# Reshaping a minibinder against a bacterial Aha1-like protein

The target is a bacterial protein containing an Activator of Hsp90 ATPase homologue 1/2-like C-terminal domain.

Target sequence: MTNDTTLTISRLIAAPPSAVWNAWSVPENLAKWWIPAPIECEVVTLDLRPGGGFVTRMREAGAADFQPHVDGCFLEAIPEQKLVFTTVLAEGWQPAEPWLALTAILTFEARDGGTLYSARVLHKTPEDSAKHDEMGFYEGWGTAIGQLAGLVEPRG

Starting binder, 65 residues: MSIEDQLFELFKVLYKPHKKEMKKLAKKLREEFGLSDEEAKEVTLAETNIFLFRFYKFAYKVLHN

Backbone model:
């Protein structure tokens, strides 16, 4: 029995790491896939560097107002290779009090013209990890990763 | 029990019947409307993502009011 604080999801994407990185690093592209459809995404801050802010908002289509989504801080950003962000810090390493405390480790590994895109999401305790799983981690992240793949993979 | 714990318990109460209804919906989509397995999953997943968003919106309001 593992005392597992981590949820993981991976996908082999038929596009090079540079394309997957572009889908992350260009706000207009990130907004197309980061949040599971049909919920709309707004990218408020996307500062891909240690201490840079990562702020997104979400709404139902046609709604007047956006709601908070991610409000966190990048810990590591290595172009075309790795991103790490956390919700326990806001922009500039400022301590935060998130409802869901997590650190996401995202890797972009080259695979014969494609990318093995992986997300490892660390939680404070195995209980928090289990709660996130039960609250639809795989449904939400799986949808988003599928949207990412659809955005960057060749059509047809 | 903390307010966060109460919200999680409420989530569980609401999500279980939602998942059951999505199973019924997927079957109906395939059998009555002729959708493929993949198409039925796409529709039911969209409904689930709306459910999750609406719960998050409610939880955010409770935690910040």
């Amino acid at each position: 029995m593992t005392n597992d604080t981590t949820l993981t999801i991976s996908r082999l994407i038929a596009a090079p790491p540079s394309a997957v990185w572009n889908a992350w690093s260009v706000p207009e592209n990130l907004a197309k896939w980061w949040i599971p459809a049909p919920i709309e995404c707004e990218v408020v801050t996307l500062d891909l560097r240690p201490g840079g802010g990562f702020v997104t908002r979400m709404r139902e289509a046609g709604a007047a107002d956006f709601q908070p989504h991610v409000d966190g801080c990048f810990l590591e950003a290595i172009p075309e290779q790795k991103l790490v962000f956390t919700t326990v810090l806001a922009e500039g390493w400022q301590p935060a009090e998130p409802w869901l405390a997590l650190t996401a480790i995202l890797t972009f590994e080259a695979r014969d013209g494609g990318t093995l895109y992986s997300a490892r999401v660390l939680h404070k305790t195995p209980e928090d990890s289990a709660k996130h799983d039960e609250m639809g981690f795989y449904e939400g992240w799986g949808t988003a990763i599928g949207q990412l793949a659809g955005l960057v993979e060749p059509r047809g | 029990m903390s307010i966060e714990d109460q919200l999680f318990e409420l989530f569980k109460v609401l999500y279980k019947p939602h998942k059951k209804e999505m199973k019924k919906l997927a079957k109906k989509l395939r059998e009555e409307f002729g959708l493929s397995d993949e198409e039925a999953k796409e529709v039911t997943l969209a409904e689930t993502n709306i459910f999750l968003f609406r719960f998050y919106k409610f939880a955010y309001k409770v935690l910040h009011n």

The binder meets the site with two helices. Helix 1 lies against a helical stretch of the target bearing K131, E134 and M135. Helix 2 runs from target E139 and T143, across the P36 to I39 loop, to strand residues including M58, E60 and P68, and on to the loop residue W99. All structures and binding outcomes here are computed, not measured in the laboratory.

Each design is built on the current lead and compared with it, beginning with the starting binder. Edits always name binder residues.

## K12G and F53P

K12 grazes target E134, while F53 rests against target I39, M58, R59, E60 and Q67. Due to these edits, the predicted interaction is severely undermined. No reliable bound arrangement emerges. Proline removes the aromatic ring and probably distorts helix 2, and glycine may loosen helix 1, but their effects cannot be separated.

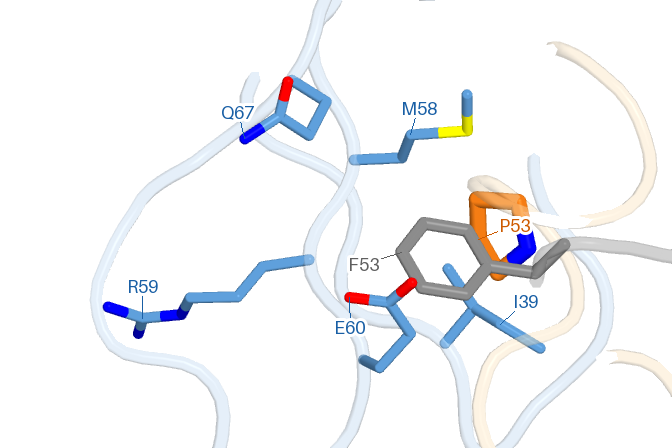
F53P beside target I39, M58, R59, E60 and Q67, with the old side chain gray, the new one orange and target residues blue. The close-ups each come from a single predicted structure, whose polar contacts are dashed; the text goes by what most predictions agree on, which may be fewer bonds.

## L52I

L52 lies just within reach of target M135 and G136. In the computational screen, L52I is predicted to leave binding about the same. Isoleucine settles against target G136, apparently an even trade between hydrophobic side chains of equal size. The edit is not kept.

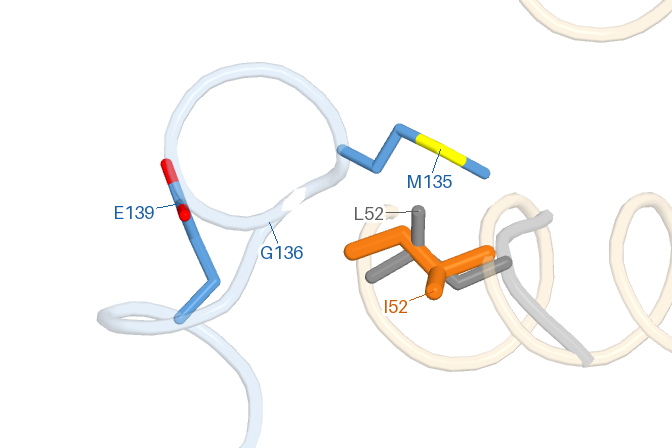
L52I with target M135, G136 and E139.

## L52A and Y56D

L52 skims target M135 and G136, and Y56 leans on target W99. Set against the current lead, this variant is expected to bind more weakly. It cannot be placed on the target with confidence. Replacing an aromatic neighbour of tryptophan with a carboxylate is a plausible cause, although the smaller residue at 52 may contribute.

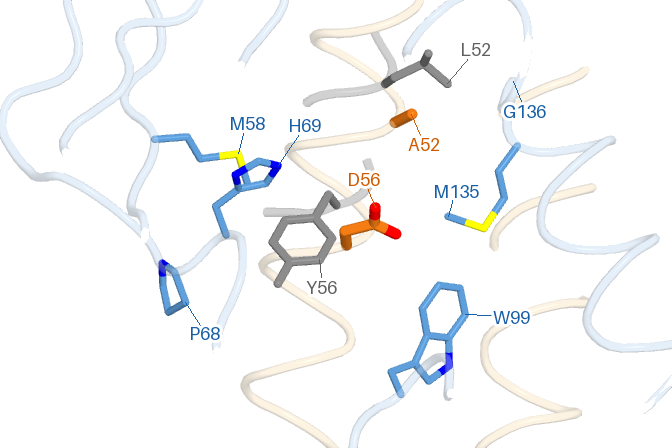
Y56D and L52A with target M58, P68, H69, W99, M135 and G136.

## I50K and L52I

I50 sits against target P38, while L52 brushes target M135 and G136. After both edits, predicted affinity is roughly level with that of the current lead, which stays in place. The contacts at both positions persist. Lysine's methylene groups can probably stand in for isoleucine against the proline ring.

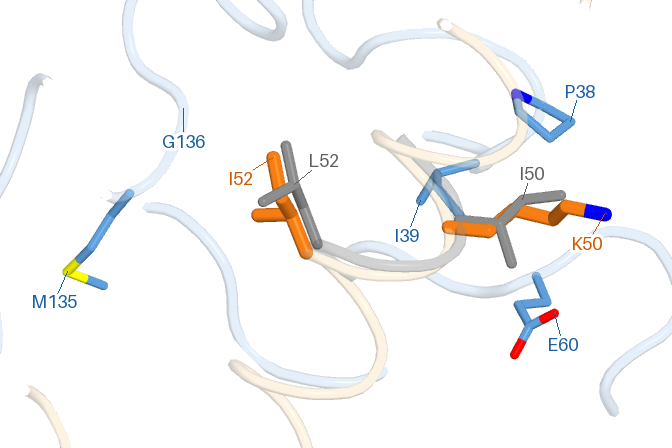
I50K and L52I with target P38, I39, E60, M135 and G136.

## Y15N and F55I

Y15 lightly meets target E134, G136 and E139, and F55 presses on target M135. With these edits in place, the target is predicted to be engaged less well than by the current lead. N15 only grazes target E134, and I55 has no lasting contact. Methionine pairs well with aromatic rings, so losing F55 may matter, but Y15 is lost alongside it.

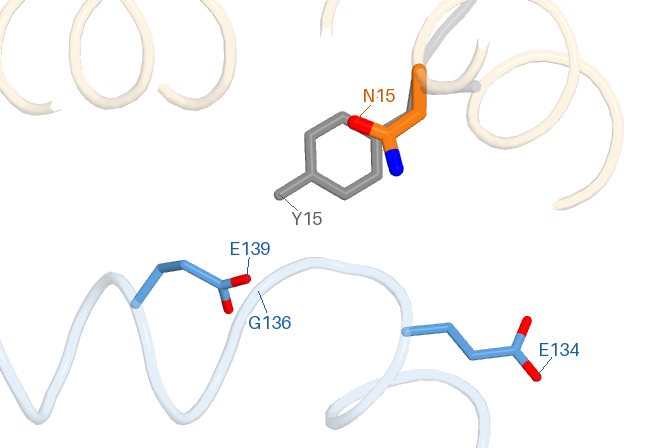
Y15N with target E134, G136 and E139.

## L63V

L63, near the end of helix 2, touches target W99. The predicted effect of L63V on binding is essentially neutral. Valine still reaches the tryptophan, suggesting that a smaller hydrophobic group suffices, although binder R54 loses its packing against target E60. The starting binder remains the current lead.

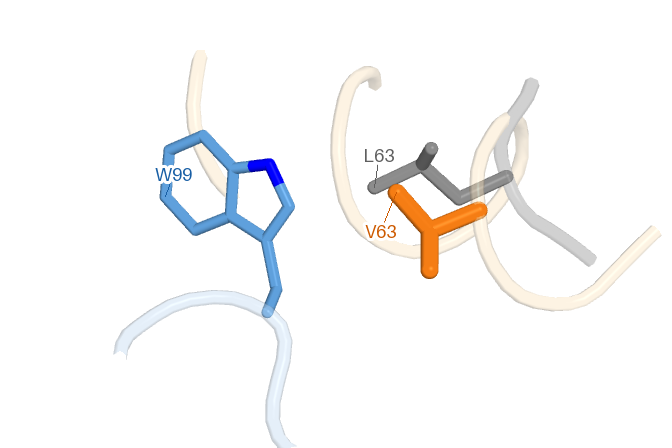
L63V with target W99.

## L45K and A59S

L45 lies against target E139, and A59 against target W99. Due to this pair of edits, the modelled interaction is reinforced, and the design becomes the current lead.

S59 forms a hydrogen bond to target W99, whereas K45 merely brushes target T143. Binder A46 gains contact with target P38, and binder L63 leaves target W99. The new hydrogen bond may help, as may replacing a hydrophobic group beside a glutamate with a positive one, though no salt bridge appears. Neither edit can be credited alone.

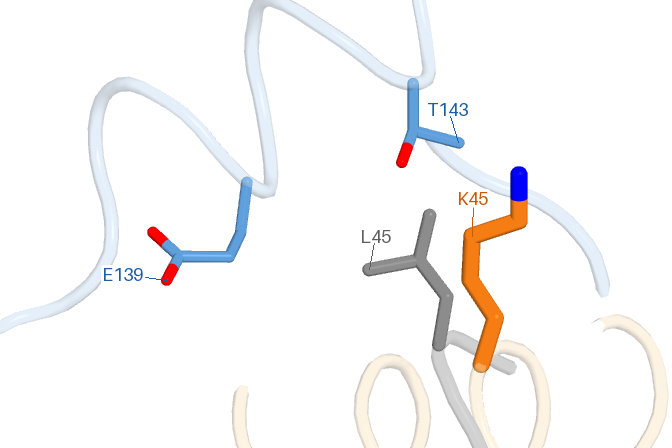
L45K with target E139 and T143.

## F53S

F53 spans target I39, M58, R59, E60 and Q67. In the computational screen, F53S is predicted to weaken binding greatly. Serine retains only target I39. Binder Y56 also shifts its hydrogen bond from the backbone of target P68 to that of H69. The large ring appears to fill a space between loop and strands that serine cannot, and added packing by binder Y56 and S59 does not compensate.

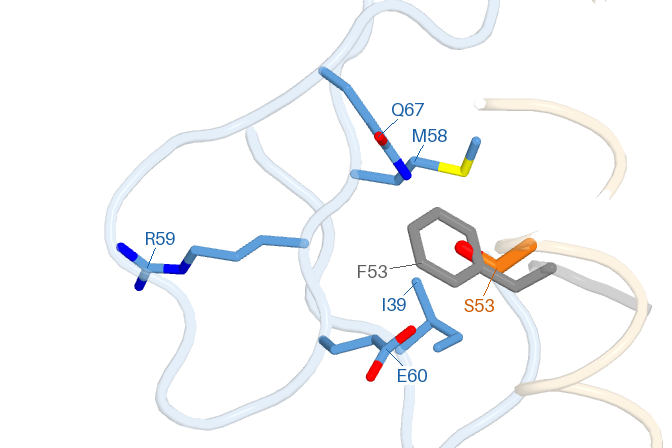
F53S with target I39, M58, R59, E60 and Q67.

## I50M

I50 rests on target P38. Compared with the current lead, the I50M variant is expected to bind more weakly. Methionine keeps that contact and extends to target I39 and E60, but binder A46 loses target P38, and binder S59 trades its hydrogen bond to target W99 for simple packing. The broader contact may nudge helix 2 out of its preferred seat.

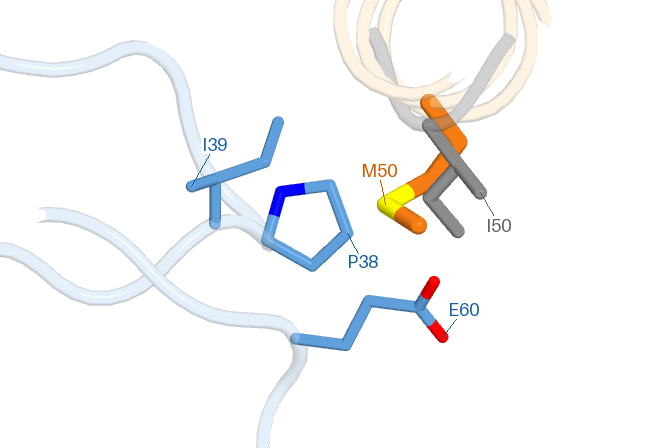
I50M with target P38, I39 and E60.

## F53Y

The ring of F53 covers target I39, M58, R59, E60 and Q67. After F53Y, the binder is predicted to show about the same affinity as the current lead. Tyrosine touches the same residues, which suggests that the ring does the work and the hydroxyl adds little. Phenylalanine is retained.

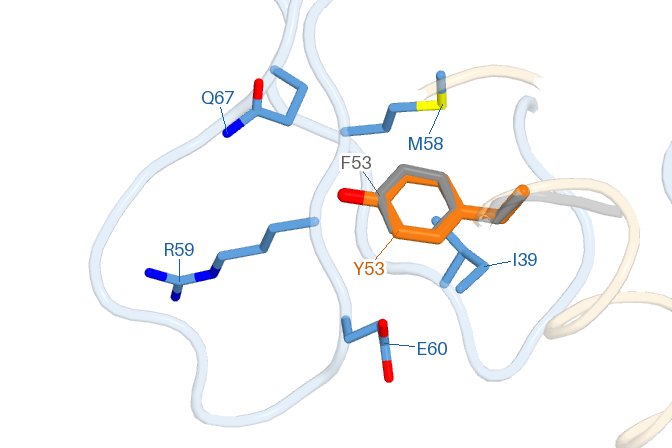
F53Y with target I39, M58, R59, E60 and Q67.

## D5H and Y15L

D5 forms a salt bridge with target K131, and Y15 skims target E134 and E139. With both edits in place, modelled engagement of the target is far worse than by the current lead. H5 finds no stable partner, L15 only brushes target E134, and binder S59 loses its hydrogen bond. The missing charge pair is a likely contributor, though removing the tyrosine may also count.

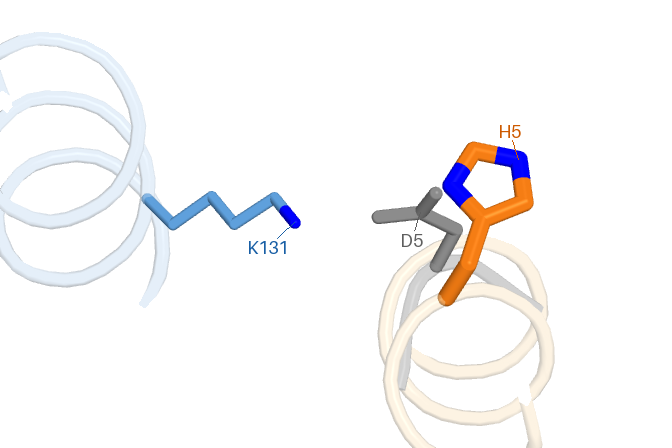
D5H with target K131.

## D5R and F55M

D5 pairs with target K131, while F55 covers target M135. Judged against the current lead, the computed effect of these edits is a reduction in binding. R5 forms a salt bridge with target E127 instead, M55 makes no persistent contact, and the hydrogen bond from binder S59 disappears. The new charge pair seems insufficient to repay these losses.

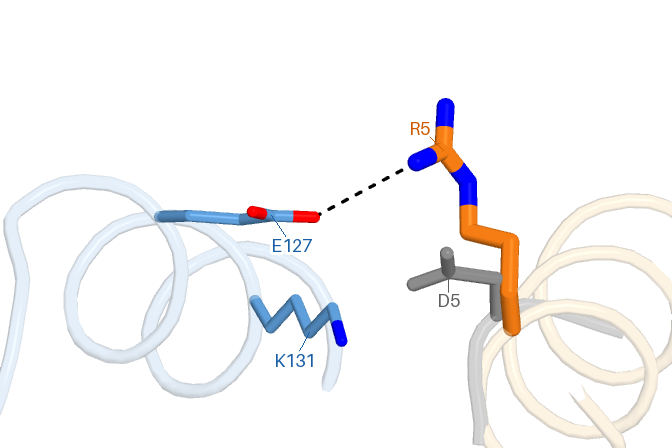
D5R with target E127 and K131.

## K12R

K12 makes only glancing contact with target E134. Under K12R, the predicted interaction is largely undisturbed, and the edit is not carried forward. Arginine does form a salt bridge with that glutamate. The cost of shedding water and fixing a flexible side chain may cancel the attraction.

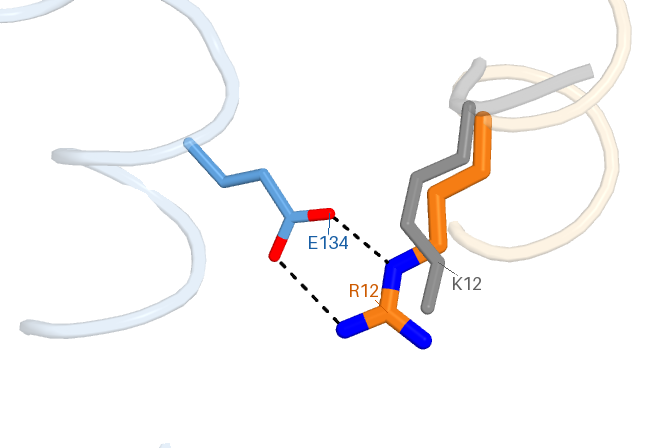
K12R with target E134.

## F8D and L52F

F8 nestles against target K131, E134 and M135, and L52 just reaches M135. In the computational screen, the pair is predicted to weaken binding sharply. D8 forms a salt bridge with target K131 but loses E134 and M135. F52 lies against target M135 and G136, while binder S59 loses its hydrogen bond. A charge pair is probably a poor substitute for broad aromatic contact, although extra bulk at 52 could also displace helix 2.

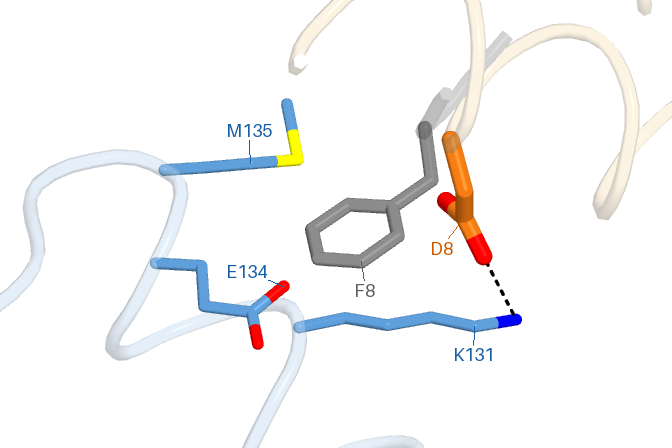
F8D with target K131, E134 and M135.

## I50L and Y60Q

I50 contacts target P38, and Y60 contacts target P68 and W99. Relative to the current lead, this variant is expected to bind less tightly. L50 spreads onto target I39 and E60, Q60 keeps only target W99, and binder S59 again loses its hydrogen bond. The resemblance to I50M suggests a similar shift of the helix, but the loss of tyrosine against target P68 is equally plausible as a cause.

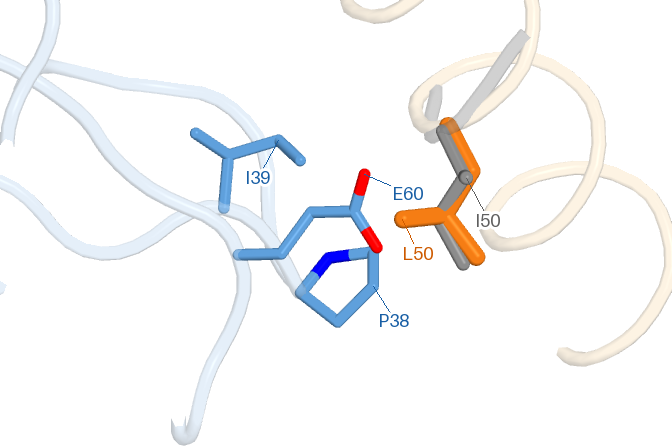
I50L with target P38, I39 and E60.

## N49H

In the current lead, N49 touches target P36 and hydrogen-bonds to the backbone of target A37. After N49H, the binder shows a predicted gain in affinity and becomes the current lead.

Histidine preserves both interactions and adds packing and hydrogen bonds with target E139 and T143. Its ring offers a flat surface and nitrogens able to donate or accept hydrogen bonds, which probably lets it link the target's loop and helix more fully than asparagine can.

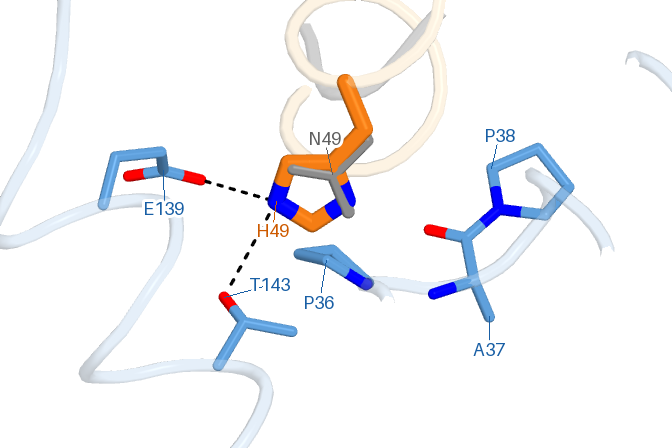
N49H with target P36, A37, P38, E139 and T143.

## F33E and L35F

Neither F33, in helix 1, nor L35, in the following loop, has a stable contact with the target. With these edits in place, the target is predicted to be engaged better than by the current lead, and both are kept. The new residues also lack stable target contacts, so the interface does not explain the gain. An effect on the binder's own fold is possible.

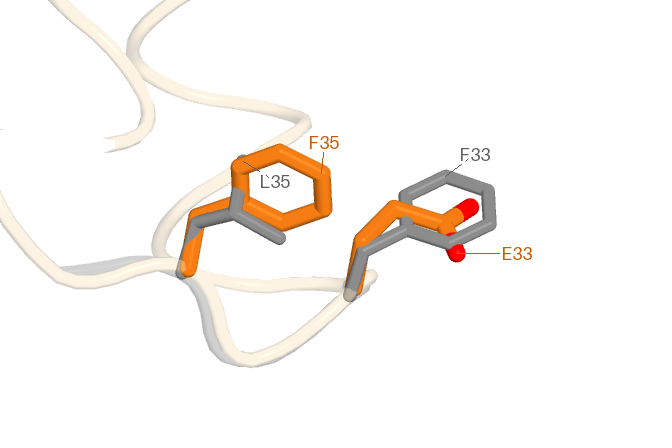
F33E and L35F, with no target residue close enough to be drawn.

## The resulting binder

The best design overall carries F33E, L35F, L45K, N49H and A59S. It is predicted to bind far better than the starting binder, and its interface is modelled with confidence.

Final sequence: MSIEDQLFELFKVLYKPHKKEMKKLAKKLREEEGFSDEEAKEVTKAETHIFLFRFYKFSYKVLHN

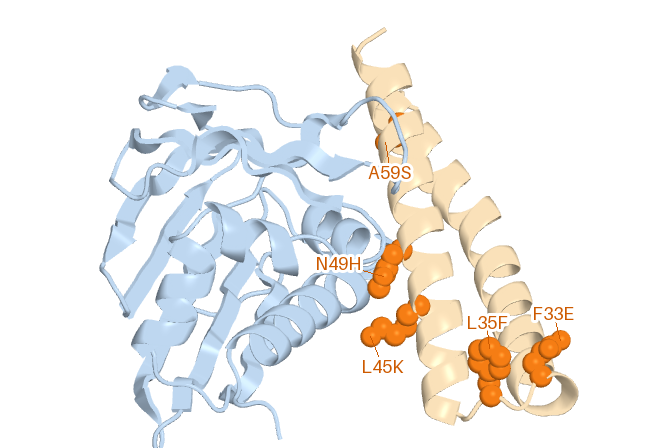
The whole final complex, with the target pale blue, the binder pale orange and side chains that differ from the start as orange spheres.

## What this target wants from a binder

The predictions favor a largely aromatic interface. The clearest case is binder position 53, where phenylalanine or tyrosine covers target I39 and the neighbouring strands. Paired edits also support keeping binder F8 and F55 against target M135, binder Y56 and Y60 against target P68 and W99, and binder Y15 despite its light contacts.

Among polar groups, they favor histidine at 49, linking target A37, E139 and T143. With less certainty, they favor aspartate at 5 opposite target K131, and serine at 59 beside target W99, accompanied by lysine at 45. Binder E33 and F35 are favored together for reasons that remain unclear.

Conservative edits at binder positions 12, 52 and 63 appear tolerated. Position 50 seems best served by a side chain that stays on target P38, as isoleucine and lysine do, without spreading to I39 and E60. The predictions argue against proline within helix 2, against replacing interface rings with small or charged groups, and against assuming that an extra contact or salt bridge brings a gain.